# Designing a small binder for a DUF3775 protein

The surface this binder covers is made of helices and loops, where aromatic and aliphatic side chains lie among acidic and basic ones. It belongs to a DUF3775 domain-containing protein from Pigmentiphaga litoralis, and the sequence shown may be just one domain of that protein.

Target sequence: MSDVISPTLRRFLDQLIAIDARKHHVDAAGLASAASVAATAGDSADAAIAAPRTTLDVLDALPNDDVCRVAALTWVGRGDFPTFAEAYDYAKLDLQIRGKGTLIATIVQKPLFELVPAALRKLKLV

Starting binder sequence: MPLELLVEAIIEKYLLTGGSPDDLRPFLFRAIWREFPDLSKEERDRLFRRAERKLERYLRKRA

Predicted structure:
Amino acid sequence: MSDVISPTLRRFLDQLIAIDARKHHVDAAGLASAASVAATAGDSADAAIAAPRTTLDVLDALPNDDVCRVAALTWVGRGDFPTFAEAYDYAKLDLQIRGKGTLIATIVQKPLFELVPAALRKLKLV
Amino acid sequence: MPLELLVEAIIEKYLLTGGSPDDLRPFLFRAIWREFPDLSKEERDRLFRRAERKLERYLRKRA
């Protein structure tokens, strides 16, 4: 009952957090190191091949249900819902009403580097 | 009270307390759950869809 986040989705969440942290000038030691190495290496494609470029790219690649899970996490982290289940129900309804693109747009403008970890702590998934 | 007036009252109260306009939709969804706790999930979703159309009108006026 407690596992609402698959290991695969968790890896994408880690990517979203790291990408968003860089956009908000928050040093994520692992990501900052990797980005610095890639920039230093010049046009070596290893880091560029391995990672999506933006939070939009990551979210756009996810299945609809996982986009809804990410949205739900942002709302749990912000405190808009008391439970993940309620946030997820809302996210699924919002997807049906406004579409995947609009839901993704809502997510990418939020401070994911702050909200997603806060949600994971509240749900005891860290 | 008609749904339109309820929606407008909920929205205005949220914004007067300093709420972000970007989060009006989840706030409205939760307000419907609080106002109609005995409705089924399907009935609350249907009510939210009606309320969402009123929210869209409200947001267009603000823009």

The binder has 63 residues and initially meets the target through its second and third helices. All structures here are computed, and the effect of each change is inferred from a prediction of the interface rather than measured. Each trial alters the current lead, the best design so far, and is compared with it.

## 1. D23N

What happens when D23N removes a negative charge from the binder's second helix?

The design ranks worse and is set aside. Binder D23 lies against target R78 and forms salt bridges with R78 and K110, although it is also near the like charge of target D80. Asparagine has a similar shape but cannot form those bridges, and the variant has no reliably predicted binding position. The starting design probably depends on an acid here.

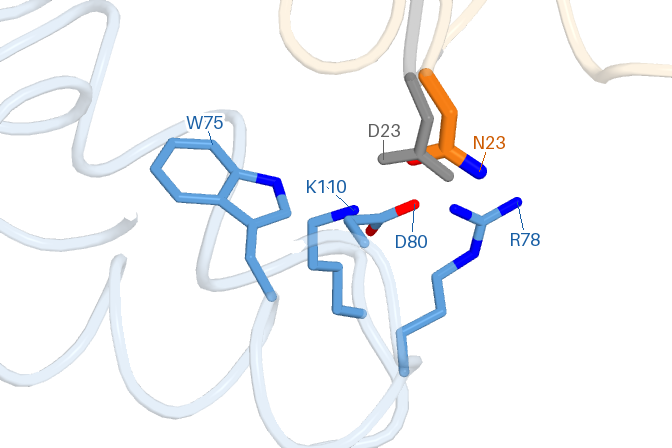
D23N overlaid on the earlier pose near target W75, R78, D80 and K110, with the old side chain gray, the new one orange and target residues blue. Only one of the repeated predictions is pictured each time, with dashes for its possible hydrogen bonds; the description keeps to bonds found in a majority of the models.

## 2. F29D and E56D

How does the binder fare with F29D in helix 2 and E56D in helix 3?

The predicted effect is negative, so the starting design stays. Binder F29 rests against target F81, Y90 and L93, while E56 has no stable contact. The variant cannot be placed with confidence. Putting a small, charged aspartate against that hydrophobic patch is the likelier cause, though the changes are not tested separately.

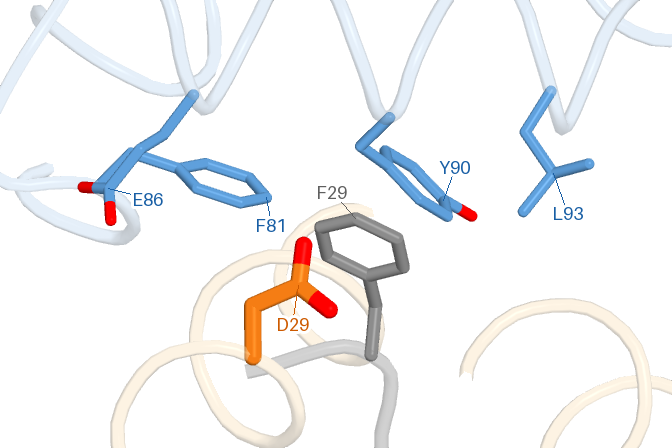
F29D overlaid on the earlier pose, with target F81, E86, Y90 and L93.

## 3. F29P, D45V and F48E

What follows from combining F29P in helix 2 with D45V and F48E in helix 3?

This variant ranks worse and is dropped. Besides the contacts of F29, the starting binder has D45 against target L93 and F48 against Y90, L93 and I97. The changes remove both rings, add a proline that may distort the helix, and bring a charge to a nonpolar surface. No dependable arrangement emerges, so any benefit of valine beside L93 is hidden.

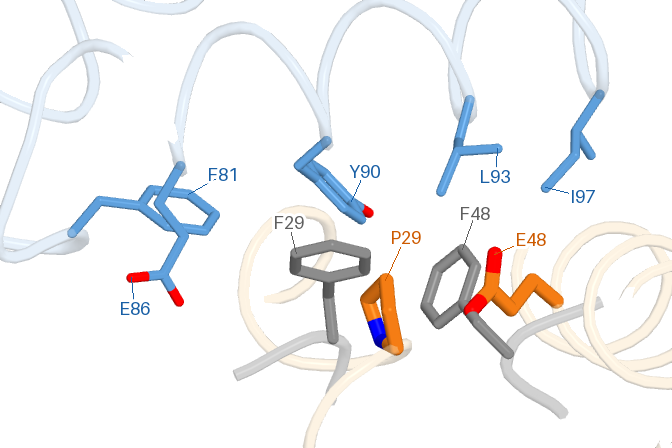
F29P and F48E, with target F81, E86, Y90, L93 and I97.

## 4. P26I

What does P26I, in helix 2, do on its own?

The modelled interaction gets much stronger, and this becomes the current lead. Binder P26 touches target W75, F81 and Y90; isoleucine keeps those neighbors and also reaches D80. Its larger hydrocarbon side chain plausibly fills this aromatic patch better, and its backbone NH may steady the helix.

Nearby contacts rearrange too. Binder D22 gains a salt bridge with target R98, binder D23 loses its close fit against R78 and its bridge to K110, and binder R30 no longer presses against D80.

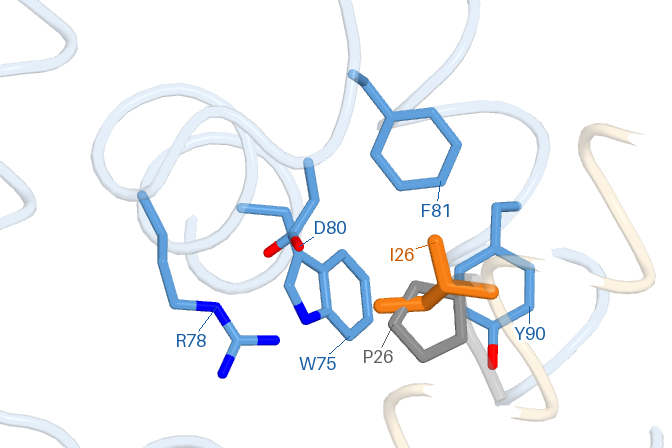
P26I, with target W75, R78, D80, F81 and Y90.

## 5. D22E and D45N

How do two conservative changes, D22E in helix 2 and D45N in helix 3, affect the ranking?

The design ranks better, and both are carried forward. Binder D22 pairs with target R98, whereas E22 lies against W75, hydrogen-bonds to it and forms salt bridges with R78 and K110. Binder N45 touches target L93 just as D45 does. The extra reach of glutamate is an appealing explanation, but removing a charge beside a leucine could also help.

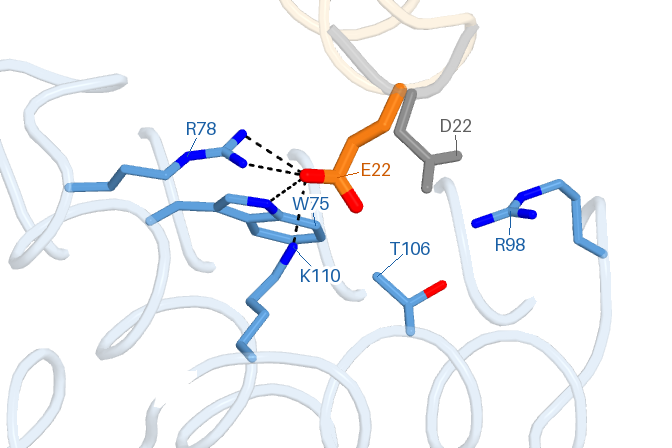
D22E, with target W75, R78, R98, T106 and K110.

## 6. I26V, R30N and R49F

What is the result of I26V and R30N in helix 2, together with R49F in helix 3?

The trio is predicted to diminish binding sharply and is not kept. In the current lead, binder R30 hydrogen-bonds to the backbone of target D80, touches F81 and pairs with E86. Binder R49 lies along L93 and I97 and hydrogen-bonds to Q96.

Asparagine lacks arginine's reach and charge, phenylalanine cannot make that hydrogen bond, and valine offers the aromatic patch less bulk than I26. Any of these might contribute, and the variant's placement is too uncertain to say which.

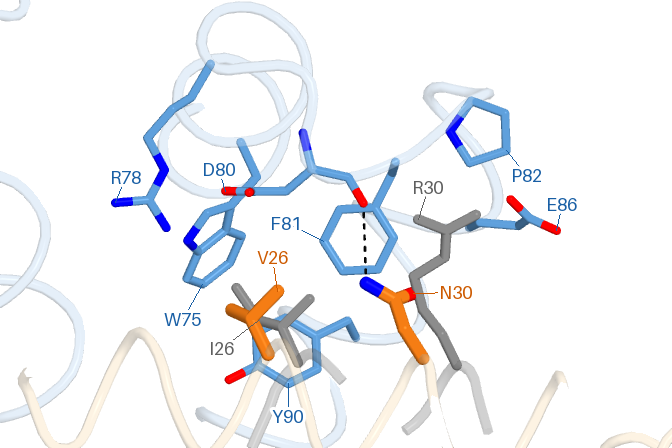
I26V and R30N, with target W75, R78, D80, F81, P82, E86 and Y90.

## 7. I26N and R30N

What if helix 2 receives I26N and R30N?

The design ranks far worse, leaving the current lead in place. The prediction does not settle on a bound arrangement. Binder N26 would set a polar amide against target W75, F81 and Y90, and N30 would give up the arginine's reach toward D80 and E86. R30N is shared with trial 6, so it could explain both results without telling us much about position 26.

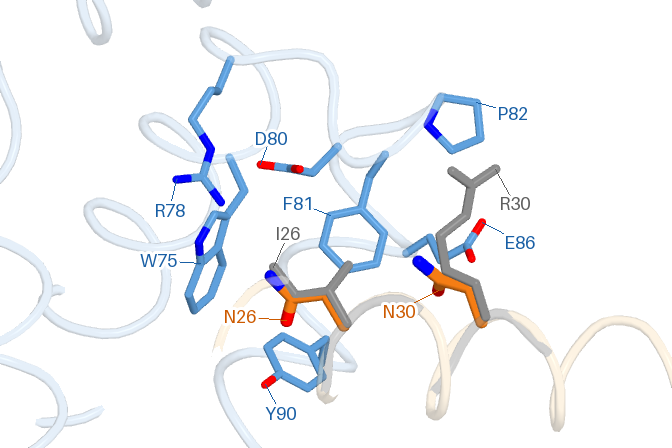
R30N and I26N overlaid on the earlier pose, with target W75, R78, D80, F81, P82, E86 and Y90.

## 8. D23T, W33L and R62N

How does the design respond to D23T and W33L in helix 2, plus R62N near the binder's end?

The predicted effect is positive, and all three enter the current lead. Binder T23 only grazes target R78, giving up a salt bridge but also ending the like-charge encounter with D80. Binder L33 settles against target E86, where W33 has no lasting contact, and position 62 has none in either form. Elsewhere, binder R44 gains a salt bridge to target D89, while R30 loses its bridge to E86 and R49 leaves L93.

No single change can take the credit. The contrast with trial 1 may arise because binder E22 now pairs with R78 and K110, making an acid at 23 dispensable.

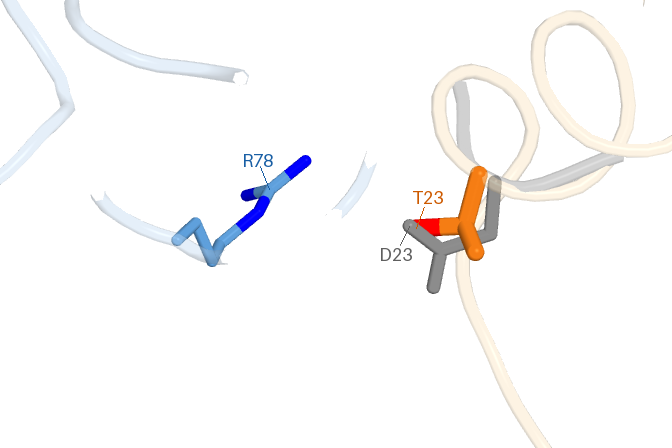
D23T, with target R78.

## 9. R49I

Does R49I, in helix 3, make a difference?

The ranking is essentially unchanged, so the current lead keeps R49. That arginine hydrogen-bonds to target Q96 and rests on I97. Isoleucine loses the hydrogen bond but touches L93 as well as I97. The added nonpolar contact appears to offset the polar one.

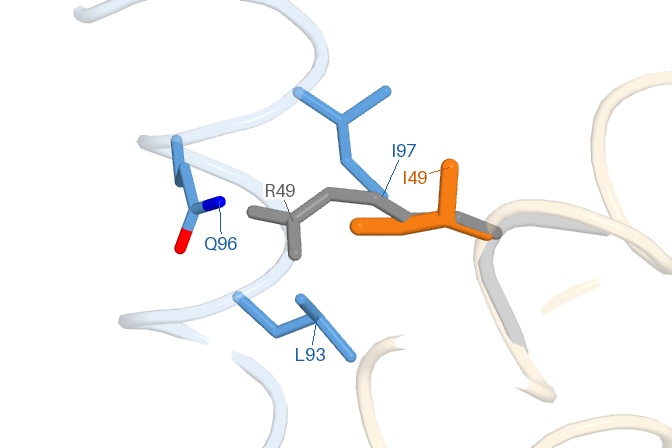
R49I, with target L93, Q96 and I97.

## 10. R44Y

What comes of R44Y, also in helix 3?

The modelled interaction gets much weaker, and R44 stays. The arginine forms a salt bridge with target D89, while tyrosine finds no consistent partner. Binder R30 regains its bridge to target E86, but binder K41 now sits near the like charge of target K92. Because this change is made alone, it suggests that a positive charge facing D89 matters in this design.

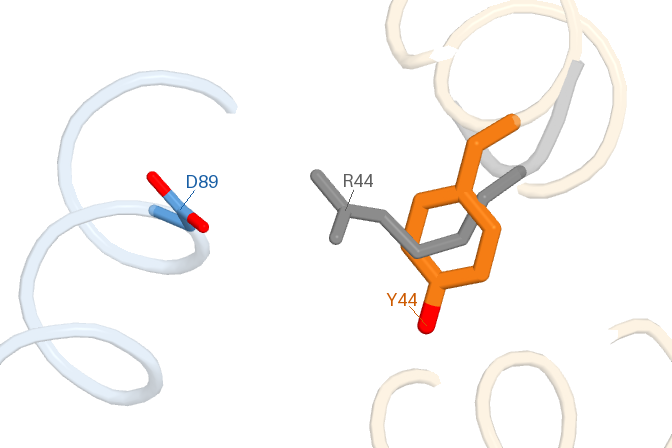
R44Y, with target D89.

## 11. E22K

What happens when E22K reverses a charge in helix 2?

This ranks far worse and is discarded. Binder E22 is held by target W75, R78 and K110, whereas K22 merely brushes Y90 and T106, and the binder shifts on the target. Lysine cannot pair with the two basic residues and is probably repelled by them.

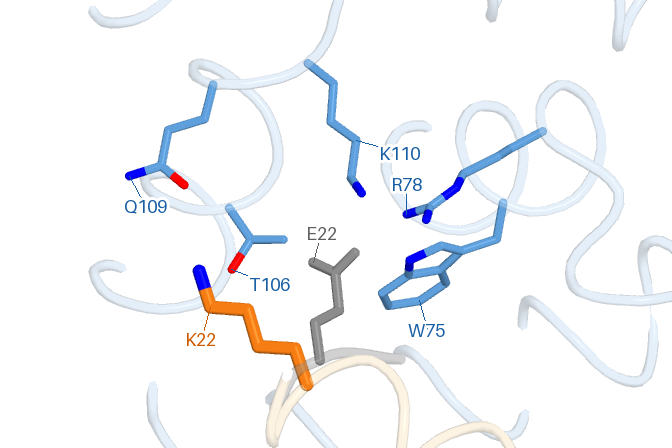
E22K, with target W75, R78, T106, Q109 and K110.

## 12. F29L, L33F and K41Y

How do F29L and L33F in helix 2 work out alongside K41Y in helix 3?

Their predicted effect is strongly negative, and none is retained. In the current lead, binder F29 contacts target F81, D89, Y90 and L93, binder L33 touches E86, and binder K41 forms a salt bridge with D89. The variant has no trustworthy docked position. Leucine may cover less surface than the ring, F33 may crowd E86, and tyrosine removes a charge facing D89; these possibilities cannot be separated.

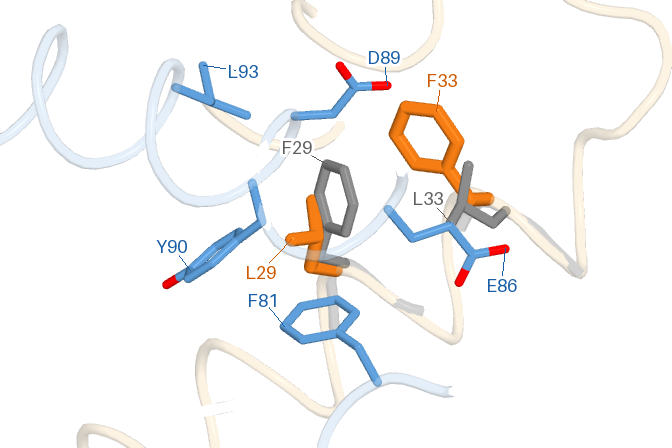
F29L and L33F overlaid on the earlier pose, with target F81, E86, D89, Y90 and L93.

## 13. E22L, F29M and R49A

What is predicted for E22L and F29M in helix 2 with R49A in helix 3?

Modelled binding weakens greatly, so the current lead stands. Leucine cannot reproduce the salt bridges from binder E22 to target R78 and K110. Methionine replaces a flat ring with a flexible chain beside target F81 and Y90, and alanine is probably too short to reach Q96 or I97. With no clear placement for the variant, the loss may come from any or all of them.

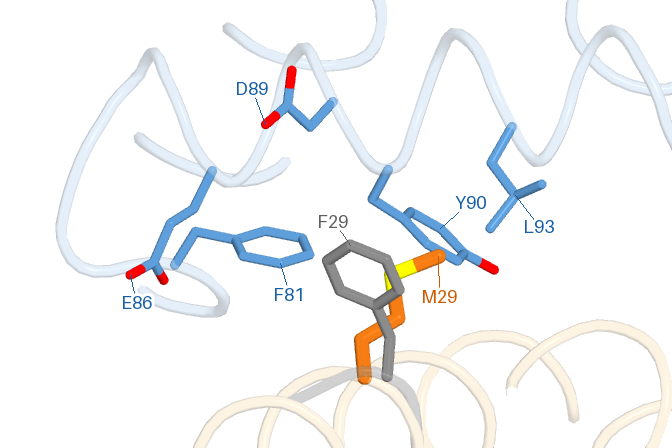
F29M overlaid on the earlier pose, with target F81, E86, D89, Y90 and L93.

## 14. F29K, R44Y and R49M

Where does the design rank with F29K in helix 2 and R44Y and R49M in helix 3?

It ranks far worse and is dropped. Its position on the target is unresolved. Binder K29 would bring a charge to target F81, Y90 and L93, and M49 would give up the hydrogen bond to Q96. However, R44Y alone causes a large drop in trial 10, so this result says little about the other two changes.

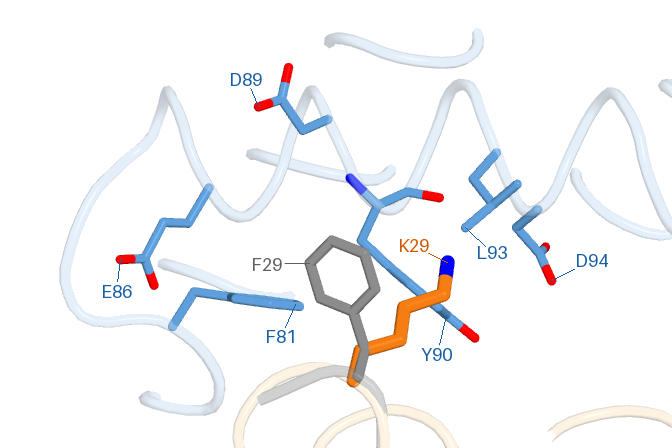
F29K overlaid on the earlier pose, with target F81, E86, D89, Y90, L93 and D94.

## 15. E22D, R30T and F48K

What do E22D and R30T in helix 2 do when joined by F48K in helix 3?

They are predicted to diminish binding substantially and are not adopted. The binder again lacks a convincing placement. Aspartate keeps the charge at 22 but may fall short of target R78 and K110. Threonine is unlikely to match the reach of binder R30 to the D80 backbone, F81 and P82. Lysine at 48 puts a charge against target Y90, L93 and I97. Each is a plausible cause.

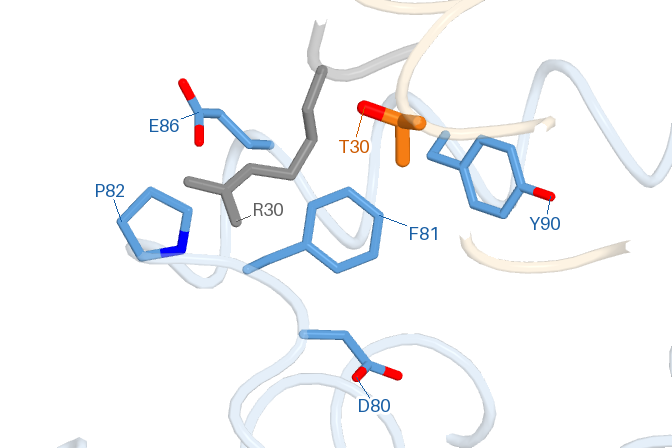
R30T, with target D80, F81, P82, E86 and Y90.

## 16. L3E, I11K and F27M

What is the effect of L3E and I11K in helix 1, together with F27M in helix 2?

The modelled interaction gets stronger, and all three are kept. None of these positions has a stable target contact before or after. Binder R44 now also lies against target D89, but the contacts do not explain how the changes help. An indirect effect on the binder's own helices is possible.

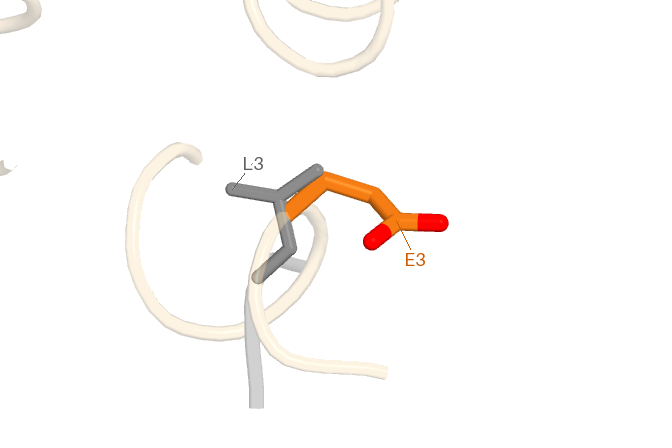
L3E, with no target residue close enough to be drawn.

## What the predictions favor

The best design overall comes from trial 16. It carries L3E, I11K, D22E, D23T, P26I, F27M, W33L, D45N and R62N, ranks far better than the start, and has a confidently predicted interface.

Final binder sequence: MPEELLVEAIKEKYLLTGGSPETLRIMLFRAILREFPDLSKEERNRLFRRAERKLERYLRKNA

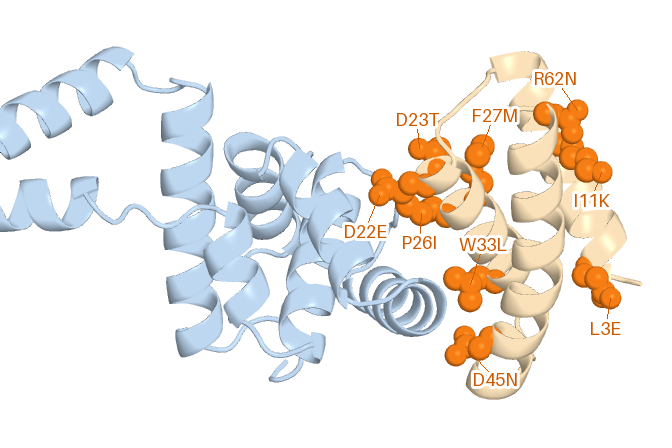
The whole final complex, with the target pale blue, the binder pale orange and side chains that differ from the start as orange spheres.

The predictions favor a hydrophobic center. Isoleucine at binder position 26, against target W75, F81 and Y90, has the clearest support. Phenylalanines at binder positions 29 and 48 extend the cover across Y90, L93 and I97. Every variant replacing either ring ranks worse, though always with other changes present.

Around that center, the predictions favor complementary charges: glutamate at binder 22 for target R78 and K110, and arginine at binder 44 for target D89, which binder K41 also pairs with. Binder R30, reaching the target's D80 backbone, looks worth keeping, although it is never changed alone. Binder position 49 accepts arginine or isoleucine, and position 23 can do without its acid in designs that carry E22.

The changes to avoid, on these predictions, are a positive charge at binder 22, loss of the arginine at 44 and, less certainly, a short side chain at 30 or polar and charged residues at 26, 29 and 48.